Engineer: What surface of the target does this binder cover?

Analyst: The target is a bacterial DUF4326 domain-containing protein. The 91-residue minibinder lies across a helical face and a neighbouring loop, both mixing charged and aromatic side chains. All structures and outcomes here are computed predictions, untested by experiment.

Engineer: The target sequence is MTPVRVQLSRKAGWRMPDNTVKVDRTTRFGNPHDWRGWLDDARAHPFELPTAAHQVRWAQEQAAEAFAADARDGKLPDLSSLRGKNLACWCPRHQFCHADVLLKYANAPTECLASQPVPEHGGEG

The starting binder is SLEEILEELEREREEIVRFIRELARKLGMTERELRDMLEKFREAYLRMRRYILEAAAEGESLEEIRETLREWAAPERARVTHEFGSPARQR

The two are predicted to dock like this:
Amino acid sequence: MTPVRVQLSRKAGWRMPDNTVKVDRTTRFGNPHDWRGWLDDARAHPFELPTAAHQVRWAQEQAAEAFAADARDGKLPDLSSLRGKNLACWCPRHQFCHADVLLKYANAPTECLASQPVPEHGGEG
Amino acid sequence: SLEEILEELEREREEIVRFIRELARKLGMTERELRDMLEKFREAYLRMRRYILEAAAEGESLEEIRETLREWAAPERARVTHEFGSPARQR
């Protein structure tokens, strides 16, 4: 079963799906980059980002990109506990989010491992 | 209809890809820089497409989905403009 991103909800009756872990800012897997630090940059481009909603979304995606850079630099904590689990955060599903980065790196195949299983190991089947 | 929403998304995708290529040409960006931007945009497009399909399957109104789609393109264009024009931020 391929792990997916889940959007948290406060609606009555909503429940977290099975096999799902929160990775929002209340957990150690939260994005340490505060998106508010990009708001001055967003406001400097009012023709491209004319509304506050556009500015906030853009700033939040910049913070997610900074998190992606941390992942590429090997700066994330150990993600082994997230492998194979759905990851829940508050971000809208259409928005790039640090949870997308966590999904990629927690479930990476051989590129994040030192070696692949040897053929003799798999050949016993 | 859901099909009309997906057709609108495809039209937006084509327009943004043209915008990316035109901006890259005007700014003289390298092939690598253009490829990286197109790949990031492809990921954004697939994420939006998946949202549309999932929200529709979950019974969200098509009006709400269409509203989200109509607000989708401007931040994507701004990200492209910012990343291509952003050497000034790095000086």
């Amino acid at each position: 079963m391929t792990p997916v991103r889940v959007q948290l909800s406060r609606k009555a009756g909503w429940r977290m799906p099975d096999n799902t872990v929160k990775v929002d800012r209340t957990t150690r897997f939260g994005n340490p980059h505060d998106w508010r630090g990009w708001l001055d940059d967003a406001r400097a481009h009012p023709f491209e980002l004319p509304t506050a909603a556009h500015q906030v979304r853009w700033a939040q995606e910049q913070a997610a990109e900074a998190f992606a850079a941390d992942a590429r630099d090997g700066k994330l904590p150990d993600l082994s506990s997230l492998r194979g689990k759905n990851l829940a955060c508050w971000c809208p599903r259409h928005q790039f989010c640090h949870a997308d980065v966590l999904l990629k790196y927690a479930n990476a195949p051989t590129e994040c491992l030192a070696s692949q299983p040897v053929p003799e190991h798999g050949g016993e089947g | 209809s859901l099909e009309e929403i997906l057709e609108e998304l495809e039209r937006e995708r084509e327009e943004i890809v043209r915008f990316i290529r035109e901006l890259a040409r005007k700014l003289g960006m390298t092939e690598r820089e253009l490829r990286d931007m197109l790949e990031k945009f492809r990921e954004a497009y697939l994420r939006m497409r998946r949202y549309i399909l999932e929200a529709a399957a979950e019974g969200e109104s098509l009006e709400e989905i269409r509203e989200t789609l109509r607000e989708w393109a401007a931040p994507e264009r701004a990200r492209v403009t910012h990343e291509f024009g952003s050497p000034a931020r790095q000086r």

How do they meet?

Analyst: Binder helix 2 covers the target loop from R93 to F96, while helix 3 runs past target E48, H54, R57 and W58. Each candidate makes replacements in the parent, meaning the best binder so far.

Engineer: Take T68S+R79L. Binder T68 rests against target H94, and R79 grazes target W58 and Q62.

Analyst: Predicted affinity is far lower, and no reliable binding arrangement emerges. Losing a methyl group beside H94 or a positive charge near W58 could be responsible, but the effects can't be separated.

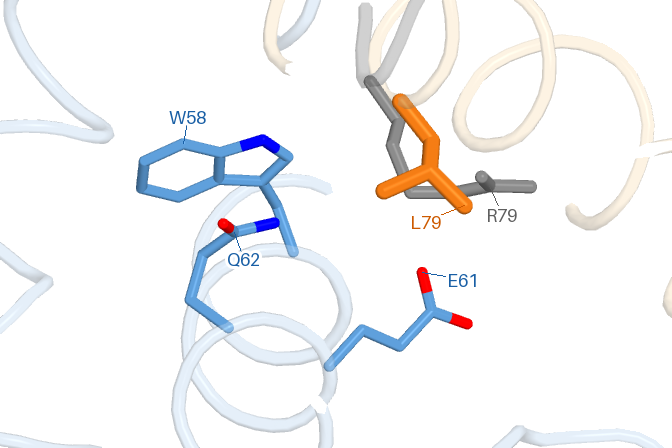
Binder R79L near target W58, E61 and Q62, with the old side chain gray, the new one orange and target residues blue. In every panel, a dashed line is a polar contact in that particular model; the discussion ignores those that don't recur across predictions.

Engineer: What about K40A+E60D+E76D? The original residues form salt bridges with target E65, R93 and R57, respectively.

Analyst: That is expected to hurt badly, leaving the binder's placement uncertain. Alanine cannot form a salt bridge, and aspartate is one carbon shorter than glutamate, so all three pairings may suffer.

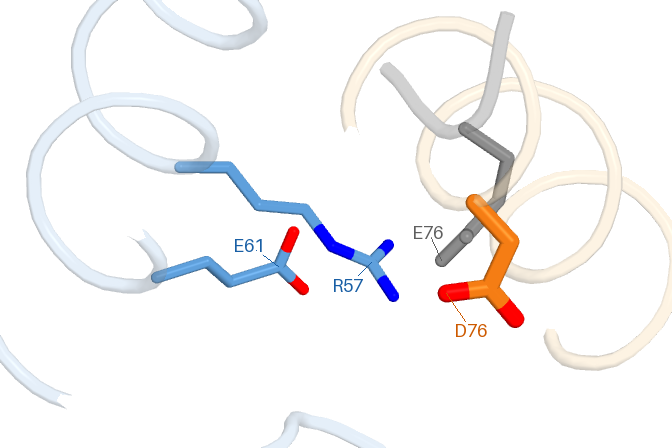
Binder E76D beside target R57 and E61.

Engineer: In A74Q+P75E, both old residues lie against target H54, and the proline also touches target R57.

Analyst: This candidate underperforms in silico. Binder Q74 only brushes H54, while E75 pairs with R57 but sits near target E61, a like charge. Binder R50 gains contact with target V4, but binder E71, E76 and T81 lose their links to target H54, R57 and E48. The new salt bridge may simply displace an existing one while adding repulsion.

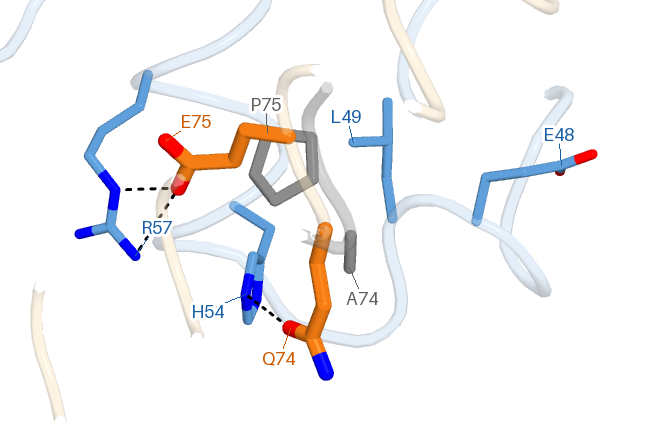
Binder A74Q+P75E with target E48, L49, H54 and R57.

Engineer: How does E58D+R79N fare? Binder E58 pairs with target R93, and R79 lightly touches target W58 and Q62.

Analyst: Its predicted affinity is lower. Yet D58 keeps the salt bridge, N79 hydrogen-bonds to W58 and Q62, and binder T81 adds contacts with target H45 and E48. The contacts don't explain the decline.

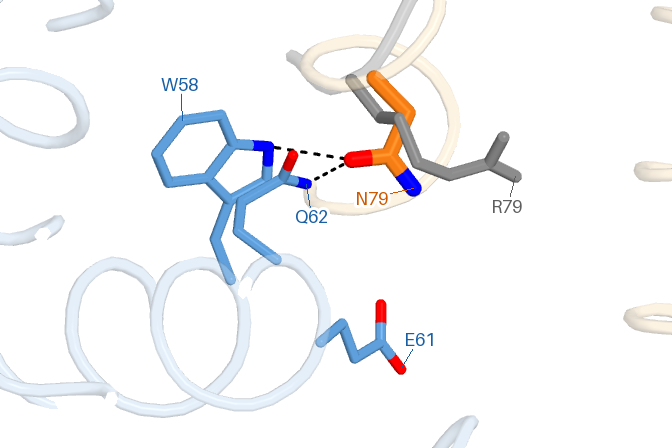
Binder R79N with target W58, E61 and Q62.

Engineer: And E58N+R79E, at those same positions?

Analyst: It is predicted to be very damaging, with no dependable pose. Asparagine removes a charge facing target R93, and binder E79 may be repelled by target E61.

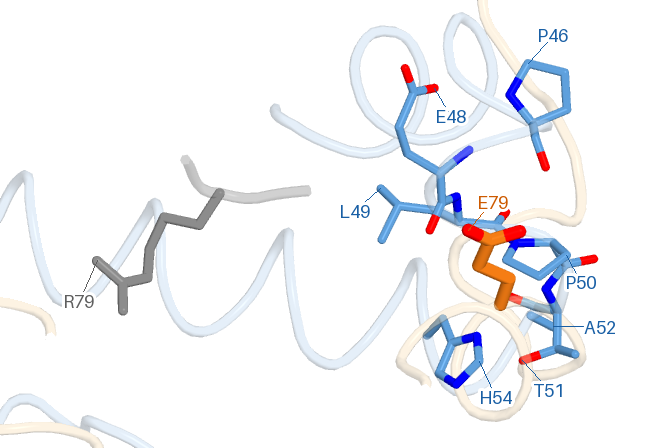
Binder R79E overlaid on the parent's pose, with target E48, L49, P50 and H54.

Engineer: E54K+E76D+R89W alters the salt-bridge partners of target R93, R57 and D41. What happens?

Analyst: It underperforms severely in silico, and the binder can't be placed with confidence. Lysine facing R93 is a plausible cause, though the shortened acid and bulky tryptophan could also contribute.

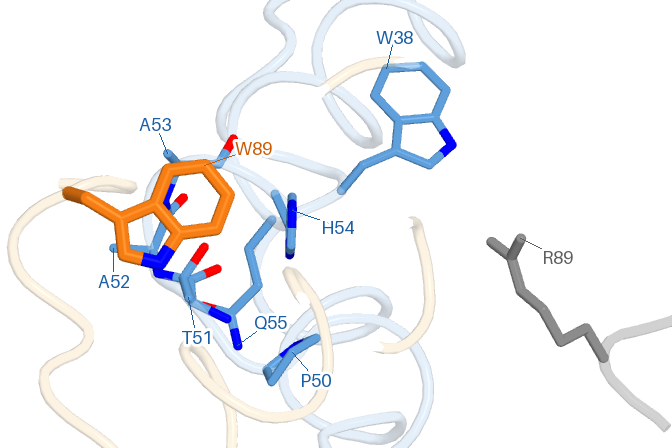
Binder R89W overlaid on the parent's pose, with target W38, P50, H54 and Q55.

Engineer: Consider K40L+E54D+E76L, where the parent pairs with target E65, R93 and R57.

Analyst: Predicted affinity drops sharply, and no convincing complex forms. The leucines offer those charged partners only hydrocarbon, and the aspartate may reach R93 less easily.

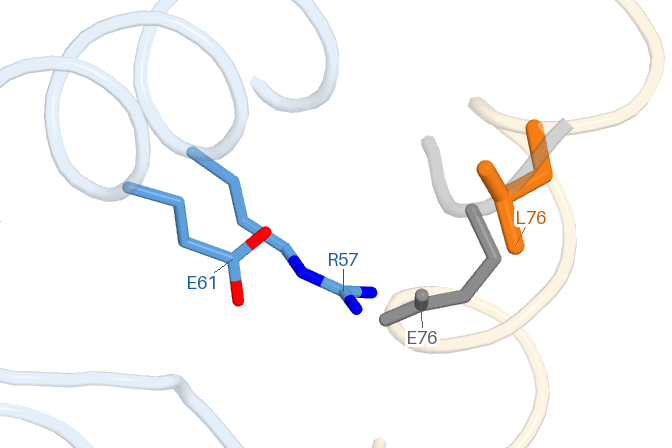
Binder E76L overlaid on the parent's pose, beside target R57 and E61.

Engineer: What of R47F+E58R? Binder R47 lies along target H94, Q95 and F96 and pairs with target D100. Binder E58 pairs with target R93.

Analyst: The combination is predicted to be very harmful, and its pose is unresolved. Phenylalanine might still lie against the loop but cannot pair with D100, while the new arginine would probably repel R93.

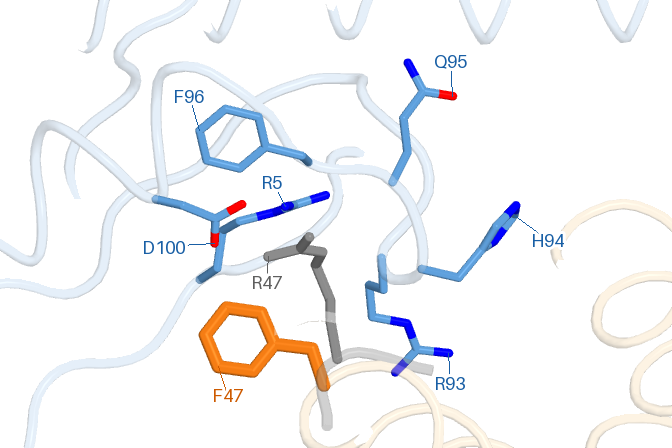
Binder R47F overlaid on the parent's pose, with target H94, Q95, F96 and D100.

Engineer: R47E+E60Q changes that same arginine, along with the binder loop glutamate that pairs with target R93.

Analyst: This is expected to hurt greatly. There is no trustworthy pose to inspect, but the replacements would set an acid near target D100 and neutralize a partner of R93.

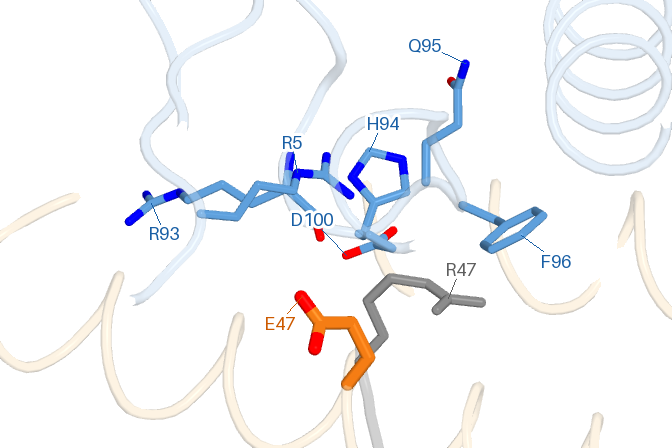
Binder R47E overlaid on the parent's pose, with target R93, H94, F96 and D100.

Engineer: And R47M+E54D, again involving the partners of target D100 and R93?

Analyst: Predicted affinity is much lower, with the docking uncertain. Methionine is long and flexible like arginine but uncharged, which hints that packing alone is insufficient. The shorter acid at binder position 54 could equally be responsible.

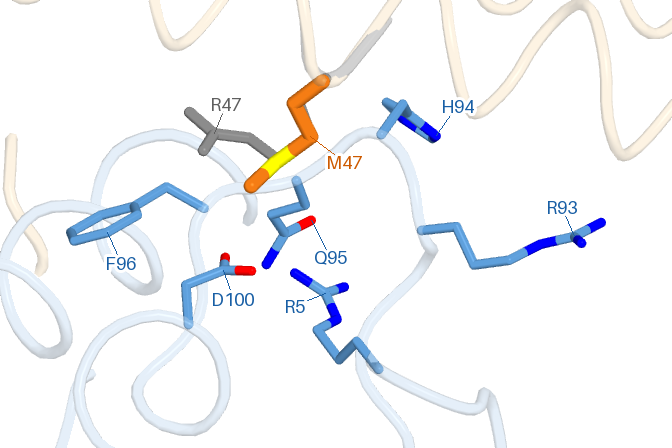
Binder R47M overlaid on the parent's pose, near target H94, Q95, F96 and D100.

Engineer: R47G+A74S+P75T involves both patches: the arginine on the target loop, and the alanine and proline against target H54.

Analyst: It is predicted to be highly damaging, and no clear binding mode appears. Glycine removes the side chain and can loosen a helix, while serine and threonine bring hydroxyls into packing positions. Any of these may matter. The starting binder remains the parent.

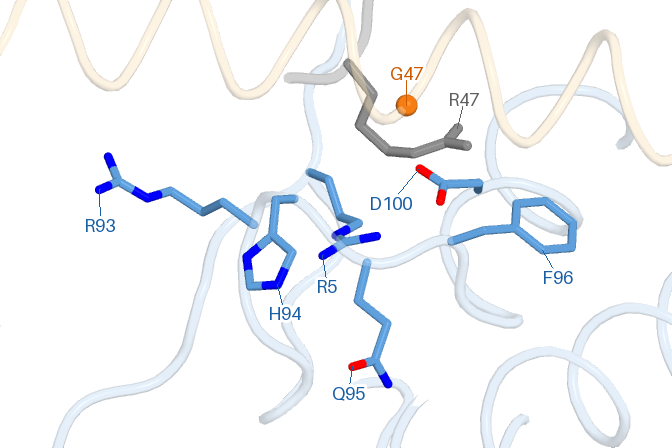
Binder R47G with target H94, Q95, F96 and D100.

Engineer: How about E60K+P75Y+V80I? Binder E60 pairs with target R93, P75 touches target H54 and R57, and V80 has no lasting contact.

Analyst: This outperforms the parent by a wide margin in silico, and all three replacements carry forward. Binder Y75 lies against target H54, R57, W58 and E61, hydrogen-bonding to E61 and the W58 backbone. Neither K60 nor I80 holds a steady contact. The binder shifts, so its H82 gains contact with target L49 and a hydrogen bond to target E48. Meanwhile, binder E71 loses its bond to H54, A74 eases away from that histidine, and E76 loses its bridge to R57.

Tyrosine is the likeliest contributor, since its ring offers a broad surface and its hydroxyl suits polar neighbours, but its effect isn't isolated.

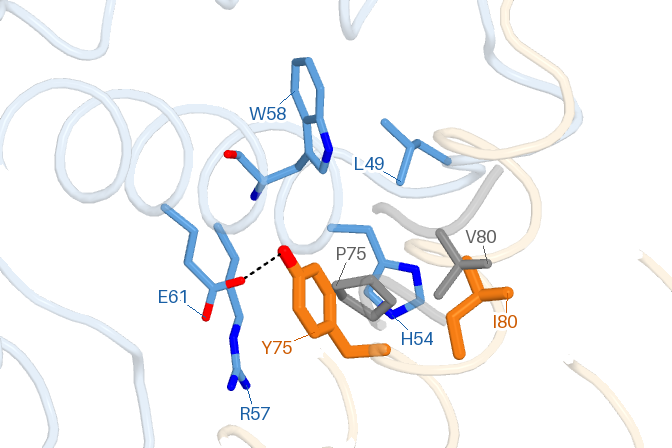
Binder P75Y+V80I with target H54, R57, W58 and E61.

Engineer: On this parent, what does R47E+E58T do? Binder R47 lies along target H94, Q95 and F96, and E58 still pairs with target R93.

Analyst: Predicted affinity is far lower, without a credible pose. The binder apparently still depends on its hold on the target loop, even with Y75 present.

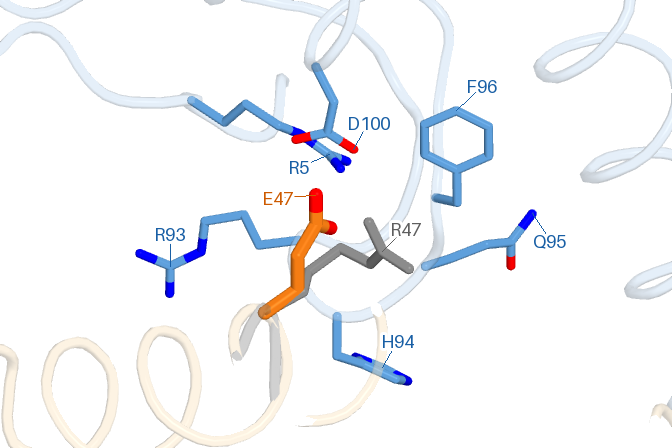
Binder R47E overlaid on the parent's pose, near target R93, H94, Q95 and F96.

Engineer: In A78S+H82Y, the alanine skims target E48, L49 and H54. The histidine sits against target H45, E48, L49 and W58, hydrogen-bonding to E48.

Analyst: The pair is predicted to be tolerated, with essentially no change, so the parent stays. Binder S78 gains a hydrogen bond to H54, while Y82 keeps the same neighbours but loses the bond to E48. Gain and loss may cancel.

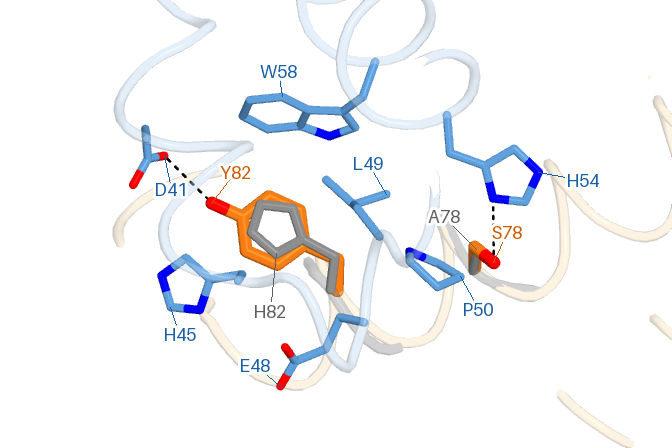
Binder A78S+H82Y with target H45, E48, L49, H54 and W58.

Engineer: What about A74D+P87L? Binder A74 now only grazes target H54, and P87 has no consistent target contact.

Analyst: It is expected to help, and becomes the parent. D74 still only grazes H54, and L87 makes no steady contact. Elsewhere, binder A78 settles against target H54, and binder R89 lies against target H45 and hydrogen-bonds to it. Replacing proline may let the end of helix 3 sit more favorably, though the aspartate could also play a part.

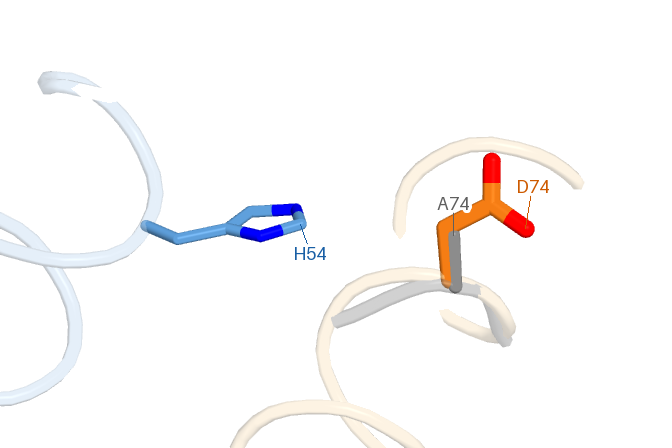
Binder A74D beside target H54.

Engineer: And Y75D+R89Y? Binder Y75 spans target H54, R57, W58 and E61, while R89 contacts target H45 and pairs with target E48.

Analyst: That underperforms heavily in silico. Binder D75 hydrogen-bonds to H54 and pairs with R57 but gives up W58 and E61, and Y89 finds no stable partner. Binder R79 gains a bridge to target E61, yet binder R47 and A78 lose packing against target Q95 and H54, and H82 loses its hydrogen bond to target E48. The new polar links probably can't make up for losing both the ring and the arginine.

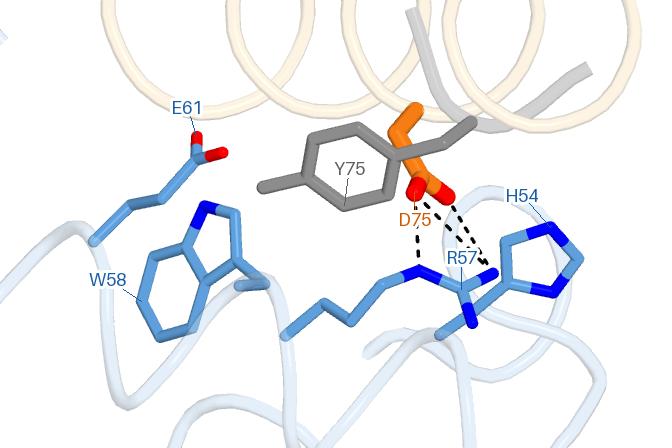
Binder Y75D with target H54, R57, W58 and E61.

Engineer: Which design is best overall?

Analyst: The starting binder with E60K+A74D+P75Y+V80I+P87L. Its predicted affinity is far higher than at the start, and its interface is modelled with confidence. Its sequence is SLEEILEELEREREEIVRFIRELARKLGMTERELRDMLEKFREAYLRMRRYILEAAAEGKSLEEIRETLREWADYERARITHEFGSLARQR

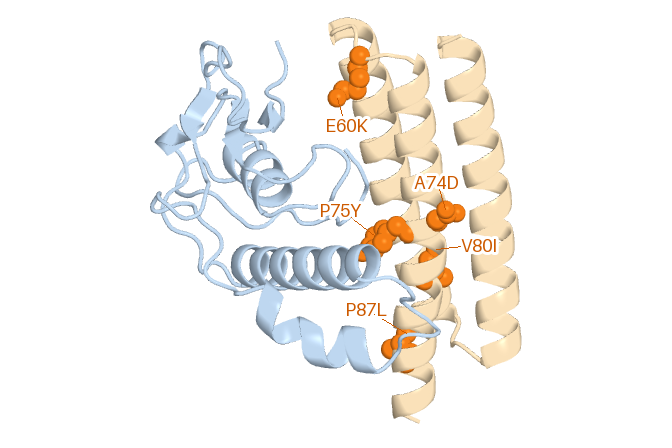
The final complex, with the target pale blue, the binder pale orange and side chains that differ from the start as orange spheres.

Engineer: So what does this target want from a binder?

Analyst: The predictions favor holding both patches, though every candidate combines replacements, so individual roles are inferred. At the loop, they favor binder R47 lying along target H94 to F96 and pairing with D100, plus glutamates at binder positions 54 and 58 facing target R93. Binder M48, Y51 and T68 surround target H94, and binder K40 pairs with target E65 on the helical face. The acid at binder position 60 appears dispensable, at least alongside Y75.

On the helical face, they favor tyrosine at binder position 75, combining broad packing with hydrogen bonds. Binder position 78 suits a small side chain, position 82 accepts a histidine or tyrosine ring, and arginine at 89 reaches target H45 and E48. They disfavor combinations that remove binder R47 or R79, shorten, neutralize or reverse the acids at 54 and 58, shorten or remove the acid at 76, or put an acid at 75.